What stands out on this target is a phenylalanine in the middle of a β-strand, its aromatic side chain facing the binder between a strand arginine and a strand serine. The target is a Calx-beta domain-containing protein from Paenibacillus, and the binder is a nanobody (VHH). Every structure and every outcome below came from a computational model that scored predicted interfaces; nothing was measured, so whether any of these designs binds is unknown.

Target sequence: MAVFAYSTGSVLKTAATPAEVQVTINNRTTSTQLYRVIVWDTSVGVKTPISDSNQQTVAGNNTARFSVAVGNATLTAATLFEVEIRVSDEHMAPFAELVFTPGVAGGAVRTDTIYPGQFLVNNDPNGTP

Starting nanobody: QVQLQESGGGLVQPGGSLRLSCAASGDISGIYAYGWYRQAPGHQRELVAVKRDDGNIYYTESVKGRFTISRDNARKMVYLQMNSLKPEDTAVYYCNADKYIGSGNYVGDEVYWGQGTQVTVSS

Folding the sequences together gives this model.
């Protein structure tokens, strides 16, 4: 089984700034495929998971969604994080939106949008999602 | 769903101590972190501390060395021991929980909040 991993790399966040993660995965095949989304804390040398969907399925020609709600304390604490999206077919199209809410009233909202072509992509034809 | 109920707030003099408690009930499976936020009048709700199931703990800089977050899994309780309290610690303190939920096409994390408990540090 093939694994194609998409990564944002480490995304810089001001410490203690609340953030929201929204991931959409389009299954552009006609068969059921696998996906997994992991949000990693990369603030220090050792990567640790903030959130992990574990292995999930999405039917052919369907869309899956993964999110981390704003106010999640584990993500708020991180200063660097990575969104990794693993899929079972290279024709899956991931998309991520990262929304940052300032820690003060009336502050600016930052939004980082990562389209499918902007991810770092690795494939492992013998990996597991 | 998850219910969180804080207690232990009150009025204390500068230099004093308080211990906040948070009782968790309901469907608590899937919670992987508990935390404390606080909100002073005219300010945004800010993170104070979080304790993860993997043992990692975060404290915001202004409370490091003075506050300690802890859990009692058997009693489903979360605590915030607050020592050396200062007037700037005056706020409503909220317990929160990070919970993973779902499978299939819609998965992710939800955040749950308590109703808050007032801490006032004043002469």
């Amino acid at each position: 089984m093939a694994v194609f991993a998409y990564s944002t790399g480490s995304v810089l966040k001001t410490a203690a700034t609340p953030a929201e993660v929204q991931v959409t995965i389009n299954n552009r095949t006609t068969s059921t495929q696998l996906y997994r989304v992991i949000v990693w804390d990369t603030s220090v040398g050792v990567k640790t998971p903030i959130s992990d969907s574990n292995q999930q399925t999405v039917a052919g020609n369907n869309t899956a969604r993964f999110s981390v709600a704003v106010g999640n304390a584990t993500l708020t604490a991180a200063t660097l994080f990575e969104v990794e999206i693993r899929v079972s077919d290279e024709h899956m199209a991931p998309f991520a939106e990262l929304v940052f809410t300032p820690g003060v009233a009336g502050g600016a909202v930052r939004t980082d949008t990562i389209y499918p072509g902007q991810f770092l992509v690795n494939n492992d034809p013998n990996g597991t999602p | 769903q998850v219910q969180l109920q804080e207690s232990g707030g009150g009025l204390v003099q500068p230099g004093g101590s308080l211990r906040l408690s948070c009782a968790a009930s309901g469907d608590i499976s899937g919670i992987y972190a508990y935390g404390w936020y606080r909100q002073a009048p005219g300010h945004q709700r800010e993170l104070v501390a979080v304790k993860r199931d993997d043992g990692n703990i975060y404290y915001t800089e202004s409370v490091k060395g003075r506050f300690t977050i802890s859990r009692d899994n058997a009693r489903k309780m979360v605590y915030l021991q607050m020592n050396s309290l200062k007037p700037e610690d005056t706020a409503v303190y909220y317990c929160n929980a990070d919970k993973y939920i779902g499978s299939g096409n819609y998965v992710g994390d939800e955040v749950y909040w308590g109703q808050g408990t007032q801490v006032t540090v004043s002469s």

Numbering is sequential along each chain, not an antibody scheme. The phenylalanine is target Phe66. In the starting model, Val107 of the binder's CDR3 packed on it, while the backbones of Asn105 and Val107 paired with the target strand at Arg65 and Ser67. CDR3 Asp109 reached Ser51 and Asn72 of the target. At the other end of the site, binder Tyr37, Leu47 and Val50 covered target Ala73 and its neighbors, and Arg52 formed a salt bridge with target Asp41.

The first variant carried aspartate 98 to asparagine, in CDR3. Asp98 packed on target Asn72 and Ala73, and its side chain hydrogen-bonded to the backbone of Ala73 and Thr74 and to the Thr74 side chain. The variant was much less likely to bind, by the model, so the starting design remained the running best. Asn98 kept its packing on Asn72 and one hydrogen bond, to the Ala73 backbone. Losing the negative charge and the bonds to Thr74 probably hurt in this context.

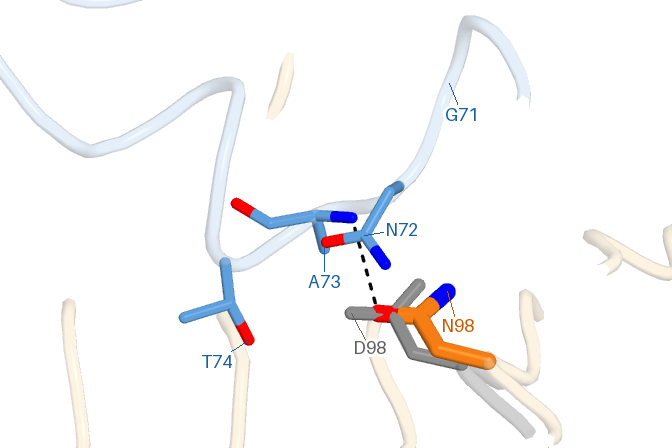
Aspartate 98 to asparagine, with the old side chain in gray, the new one in orange and target residues Gly71, Asn72, Ala73 and Thr74 in blue. In every panel, a dashed line is a polar contact in that particular model; the discussion ignores those that don't recur across predictions.

Next came tyrosine 100 to aspartate, also in CDR3. Tyr100 packed on target Asp52 and Ser53 and hydrogen-bonded to the Ser53 backbone. This variant was less likely to bind, by the model, and was not carried forward. Asp100 made only slight contact with Ser51, although Val107 now packed on Ser53. A likely reason is that a small, charged side chain replaced a large aromatic one, close to the target's own negative Asp52.

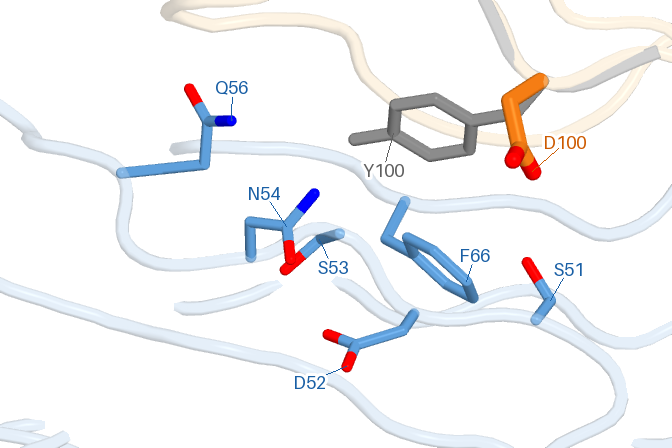
Tyrosine 100 to aspartate, shown with target residues Ser51, Asp52, Ser53, Asn54, Gln56 and Phe66.

Position 98 was then revisited with aspartate 98 to glutamate, again replacing the side chain that bonded to Ala73 and Thr74. The result was expected to be a far weaker binder, and the running best was unchanged. The model could not place Glu98 against the target with confidence. Since the charge was the same, the extra length of glutamate is the likelier problem.

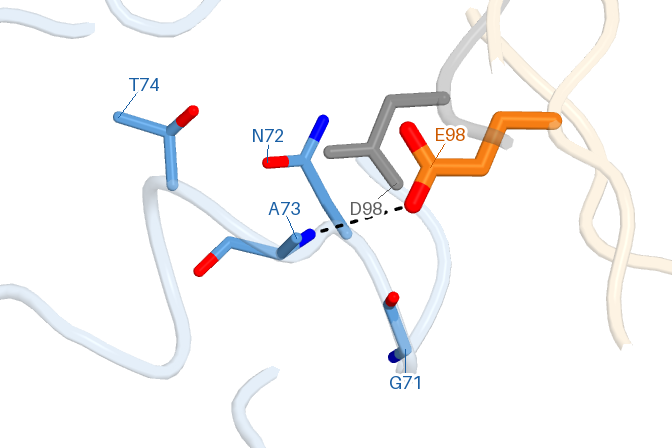
Aspartate 98 to glutamate, shown with target residues Gly71, Asn72, Ala73 and Thr74.

Another variant had tyrosine 100 to isoleucine, giving up the same aromatic packing and the hydrogen bond to the Ser53 backbone. It was more likely to bind, by the model, and became the running best. Ile100 only grazed Ser51, Asp52 and Phe66. Val107 gained packing on Ser53, while Asp98 lost its bond to the Thr74 side chain and Val111 its packing on Ala69. The contact list alone doesn't explain the gain; an uncharged, greasy side chain near Phe66 may simply suit this spot better than aspartate did.

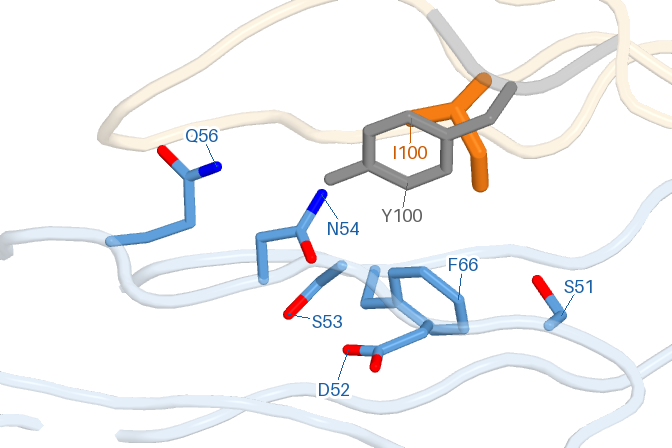
Tyrosine 100 to isoleucine, shown with target residues Ser51, Asp52, Ser53, Asn54, Gln56 and Phe66.

On that new background, valine 107 went to glutamate. Val107 packed on target Ser53, Gln56 and Phe66, and its backbone paired with Arg65 and Ser67. The model expected a far weaker binder, and the replacement was dropped. Glu107 made only light contact with Arg65, Phe66 and Ser67, and Asp109 lost its backbone bond to Ala69. New contacts elsewhere, including a salt bridge from Arg52 to Asp41, did not make up for this. Putting a charge where a nonpolar side chain had covered Phe66 is the probable cause.

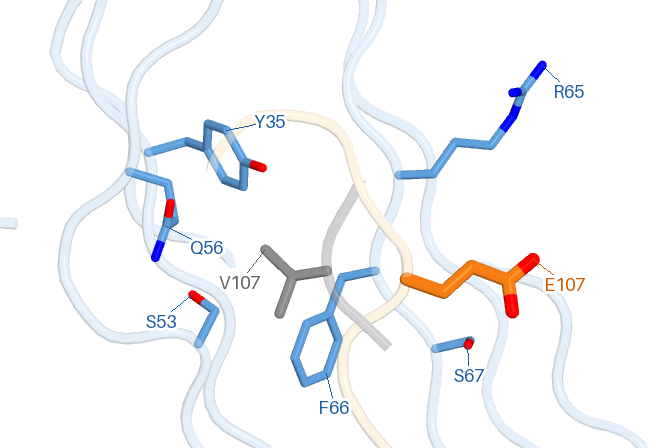
Valine 107 to glutamate, shown with target residues Tyr35, Ser53, Gln56, Arg65, Phe66 and Ser67.

Serine 103 to leucine tested a CDR3 position that only brushed target Gln56. The variant was about as likely to bind as the running best, by the model, so it was not adopted. Leu103 brushed Gln56 just as lightly, which probably explains why so little changed.

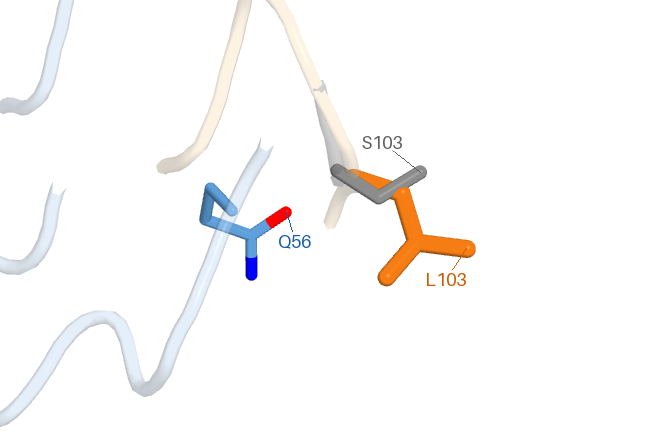
Serine 103 to leucine, shown with target residue Gln56.

Isoleucine 31 to valine, in CDR1, altered a residue with no lasting contact with the target. Predicted binding was essentially level, and the running best stayed in place. Val31 had no steady contact either, so a slightly smaller nonpolar side chain had little to affect.

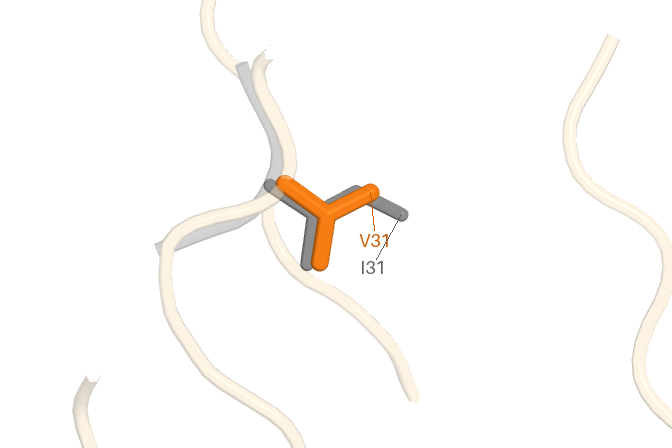
Isoleucine 31 to valine, with no target residue close enough to be drawn.

One variant combined three CDR3 replacements: asparagine 105 to histidine, valine 107 to threonine and aspartate 109 to leucine. The old residues supplied backbone pairing with the Arg65 to Ala69 stretch, packing on Phe66 and Val68, and Asp109's hydrogen bonds to Ser51 and Asn72. Together the changes were expected to give a much weaker binder, and none was kept. No trustworthy placement emerged for any of the three new residues. Loss of nonpolar character at 107 and of charge at 109 may both have contributed, but this variant cannot divide the blame.

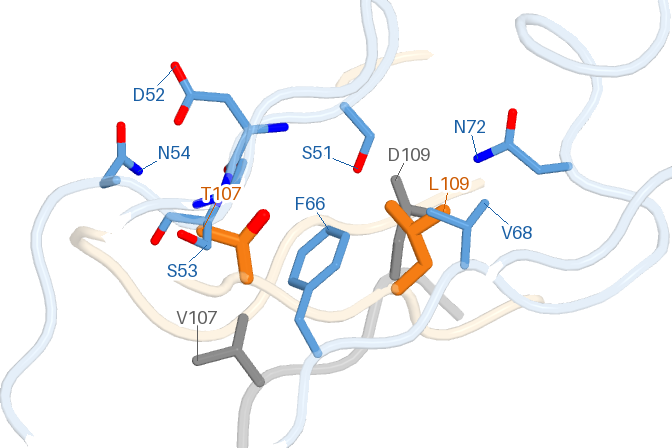
Valine 107 to threonine and aspartate 109 to leucine, laid onto the earlier design's pose, with target residues Val37, Ser51, Asp52, Ser53, Asn54, Phe66, Val68 and Asn72.

Aspartate 98 to asparagine was then tried again, now alongside Ile100. In this background Asp98 packed on Asn72 and hydrogen-bonded to the backbone of Ala73 and Thr74, but no longer to the Thr74 side chain. This time the variant was more likely to bind, by the model, and it became the running best. Asn98 kept only its packing on Asn72. Elsewhere, the Asn96 side chain gained a hydrogen bond to the Gly71 backbone, and Val111 packed on Ala69 again. Those gains may have offset the lost bonds, but the contacts don't fully explain why the same replacement reversed its effect.

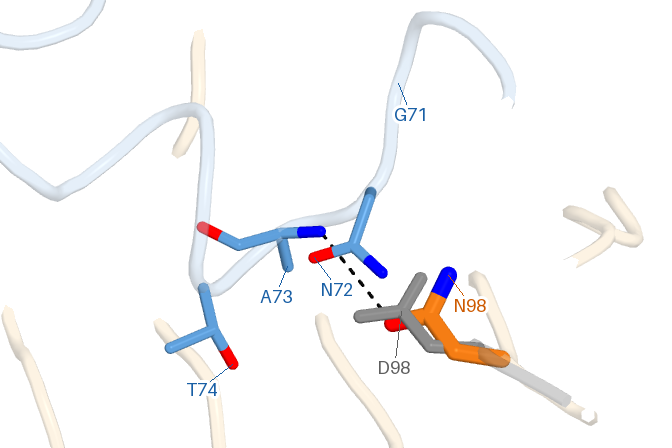
Aspartate 98 to asparagine in the later background, shown with target residues Gly71, Asn72, Ala73 and Thr74.

In CDR2, valine 50 to histidine replaced a side chain that packed on target Ala73. Predicted binding was practically unchanged, and the running best stood. His50 packed on both Ala73 and Thr74, so the larger ring kept the old contact and added one, without a visible benefit.

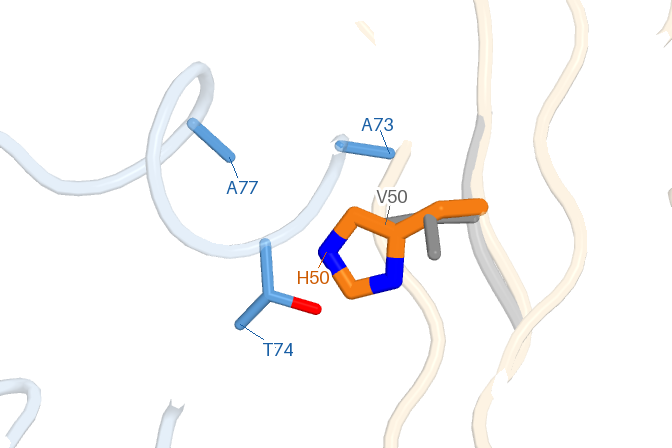
Valine 50 to histidine, shown with target residues Ala73, Thr74 and Ala77.

Asparagine 96 to glycine removed the CDR3 side chain that hydrogen-bonded to the Gly71 backbone. The variant was much less likely to bind, by the model, and was set aside. Gly96 had no steady contact. Tyr37 exchanged its bond to Thr76 for one to the Ala73 backbone, Arg52 lost a bond to Thr74, and Val111 came off Ala69. Glycine has no side chain to make the missing bond, which is the simplest explanation.

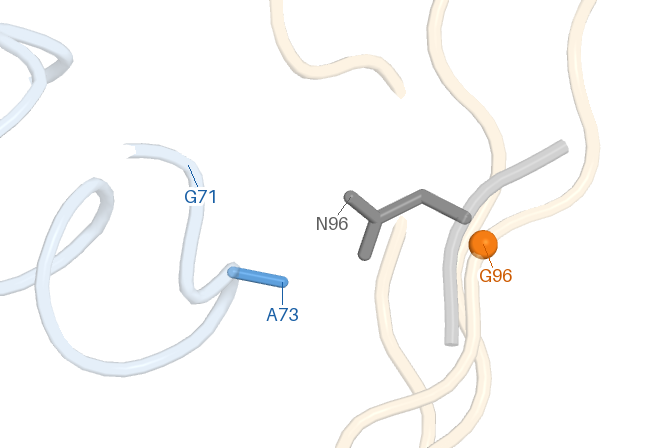
Asparagine 96 to glycine, shown with target residues Gly71 and Ala73.

Serine 103 to glutamate returned to the spot that only brushed Gln56. The model rated it about equal to the running best, which was retained. Glu103 touched Gln56 no more firmly than serine had, so even a charge seemed to matter little there.

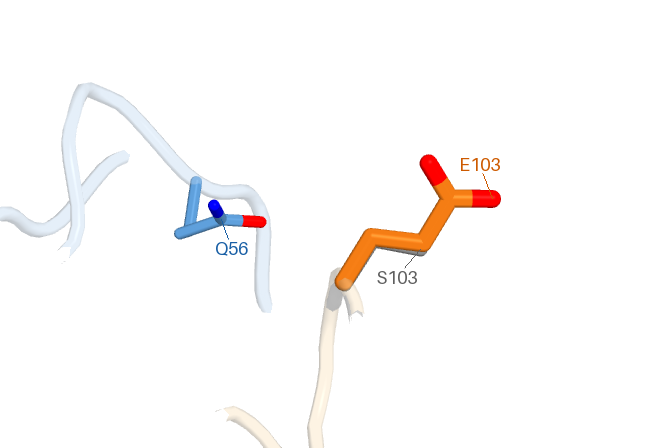
Serine 103 to glutamate, shown with target residue Gln56.

Aspartate 109 to threonine changed a residue that hydrogen-bonded to Ser51 and Asn72, packed on Val68 and paired through its backbone with Ser67 and Ala69. It was expected to be a far weaker binder, and Asp109 was kept. Thr109 preserved the bond to Ser51, the packing and the backbone pairing, but not the bond to Asn72. Arg52 also lost its packing on Ile50 and its bond to Thr74. The missing charge and the lost Asn72 bond are the likely reasons.

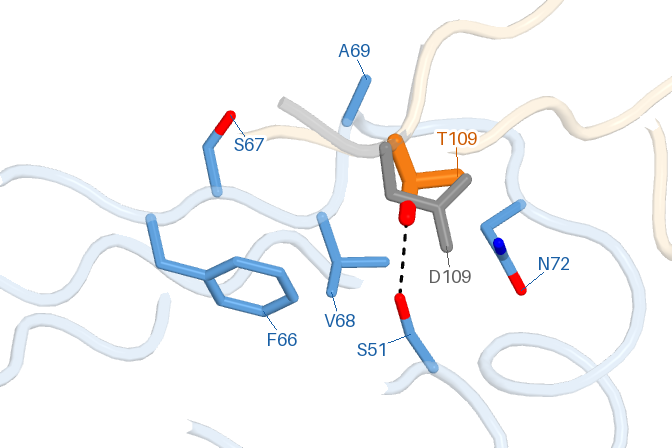
Aspartate 109 to threonine, shown with target residues Ser51, Phe66, Ser67, Val68, Ala69 and Asn72.

A second triple variant combined isoleucine 31 to valine, tyrosine 32 to serine and glycine 102 to isoleucine. Of the old residues, only Tyr32 had a firm contact, a hydrogen bond to Asn72. The variant was more likely to bind, by the model, and all three replacements entered the running best. Ser32 only grazed Ile50, Ile102 only grazed Gln56, and Val31 touched nothing steadily. Arg52 exchanged its contacts with Ile50 and Thr74 for a salt bridge with Asp41 and a bond to Thr48, while Tyr37 packed on Gly71. The charge pairing may have helped, but the gain cannot be assigned to any one replacement.

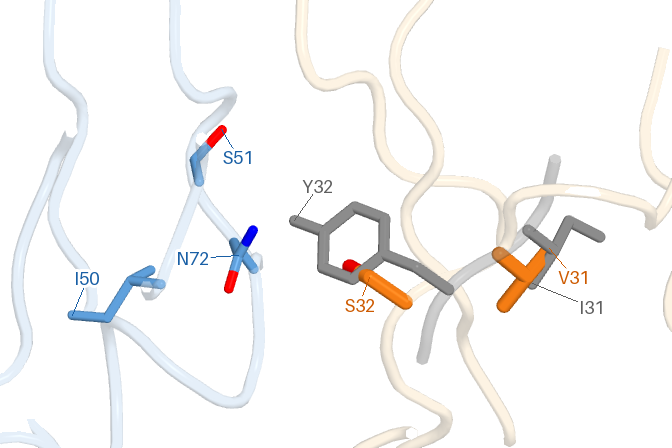
Tyrosine 32 to serine and isoleucine 31 to valine, shown with target residues Ile50, Ser51 and Asn72.

Asparagine 98 to valine then replaced the side chain packed on Asn72. This variant was less likely to bind, by the model, and Asn98 stayed. Val98 still packed on Asn72, but Val111 lost its packing on Ala69. A nonpolar side chain is probably a poorer neighbor for the polar Asn72.

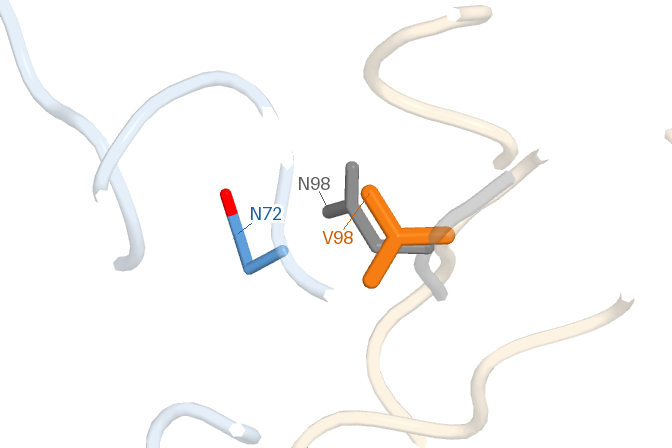
Asparagine 98 to valine, shown with target residue Asn72.

The overall best was therefore the design carrying Val31, Ser32, Asn98, Ile100 and Ile102. It was much more likely to bind than the starting nanobody, by the model, and its predicted interface was confident.

Final nanobody: QVQLQESGGGLVQPGGSLRLSCAASGDISGVSAYGWYRQAPGHQRELVAVKRDDGNIYYTESVKGRFTISRDNARKMVYLQMNSLKPEDTAVYYCNANKIIISGNYVGDEVYWGQGTQVTVSS

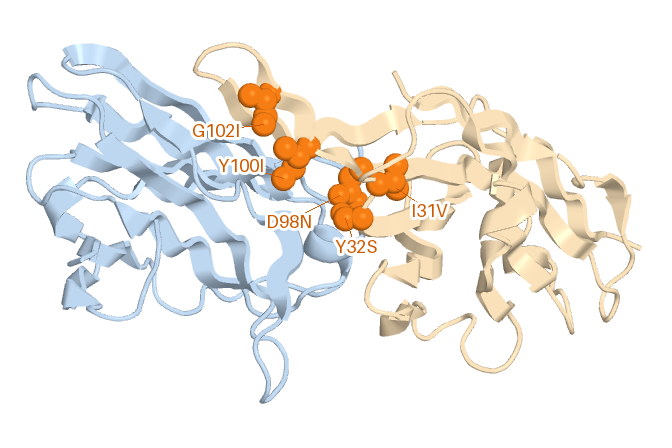
The whole final complex, with the target in pale blue, the binder in pale orange and the side chains that differ from the start as orange spheres.

As for what this target wants from a binder, the predictions favored a CDR3 that pairs with the Phe66 strand and covers Phe66 with a nonpolar side chain. Valine did that at 107, and glutamate there was strongly disfavored. At 109 they favored aspartate, which reached Ser51 and Asn72; threonine was not enough. At 96 they favored asparagine over glycine, for its bond to the Gly71 backbone.

Position 98 depended on its surroundings: aspartate was preferred beside Tyr100, asparagine beside Ile100. Glutamate did badly in the first setting and valine fell short in the second. At 100, isoleucine was favored over tyrosine, and aspartate was the one to avoid.

Positions 31 and 103 tolerated the single replacements tried, and 50 accepted valine or histidine over Ala73. Ser32 and Ile102 were only tested together with Val31, so their separate value remains open. Arg52, facing Asp41, and Tyr37 and Leu47, around Ala73 and Thr76, were never varied; keeping them is sensible, but their importance was inferred from contacts alone.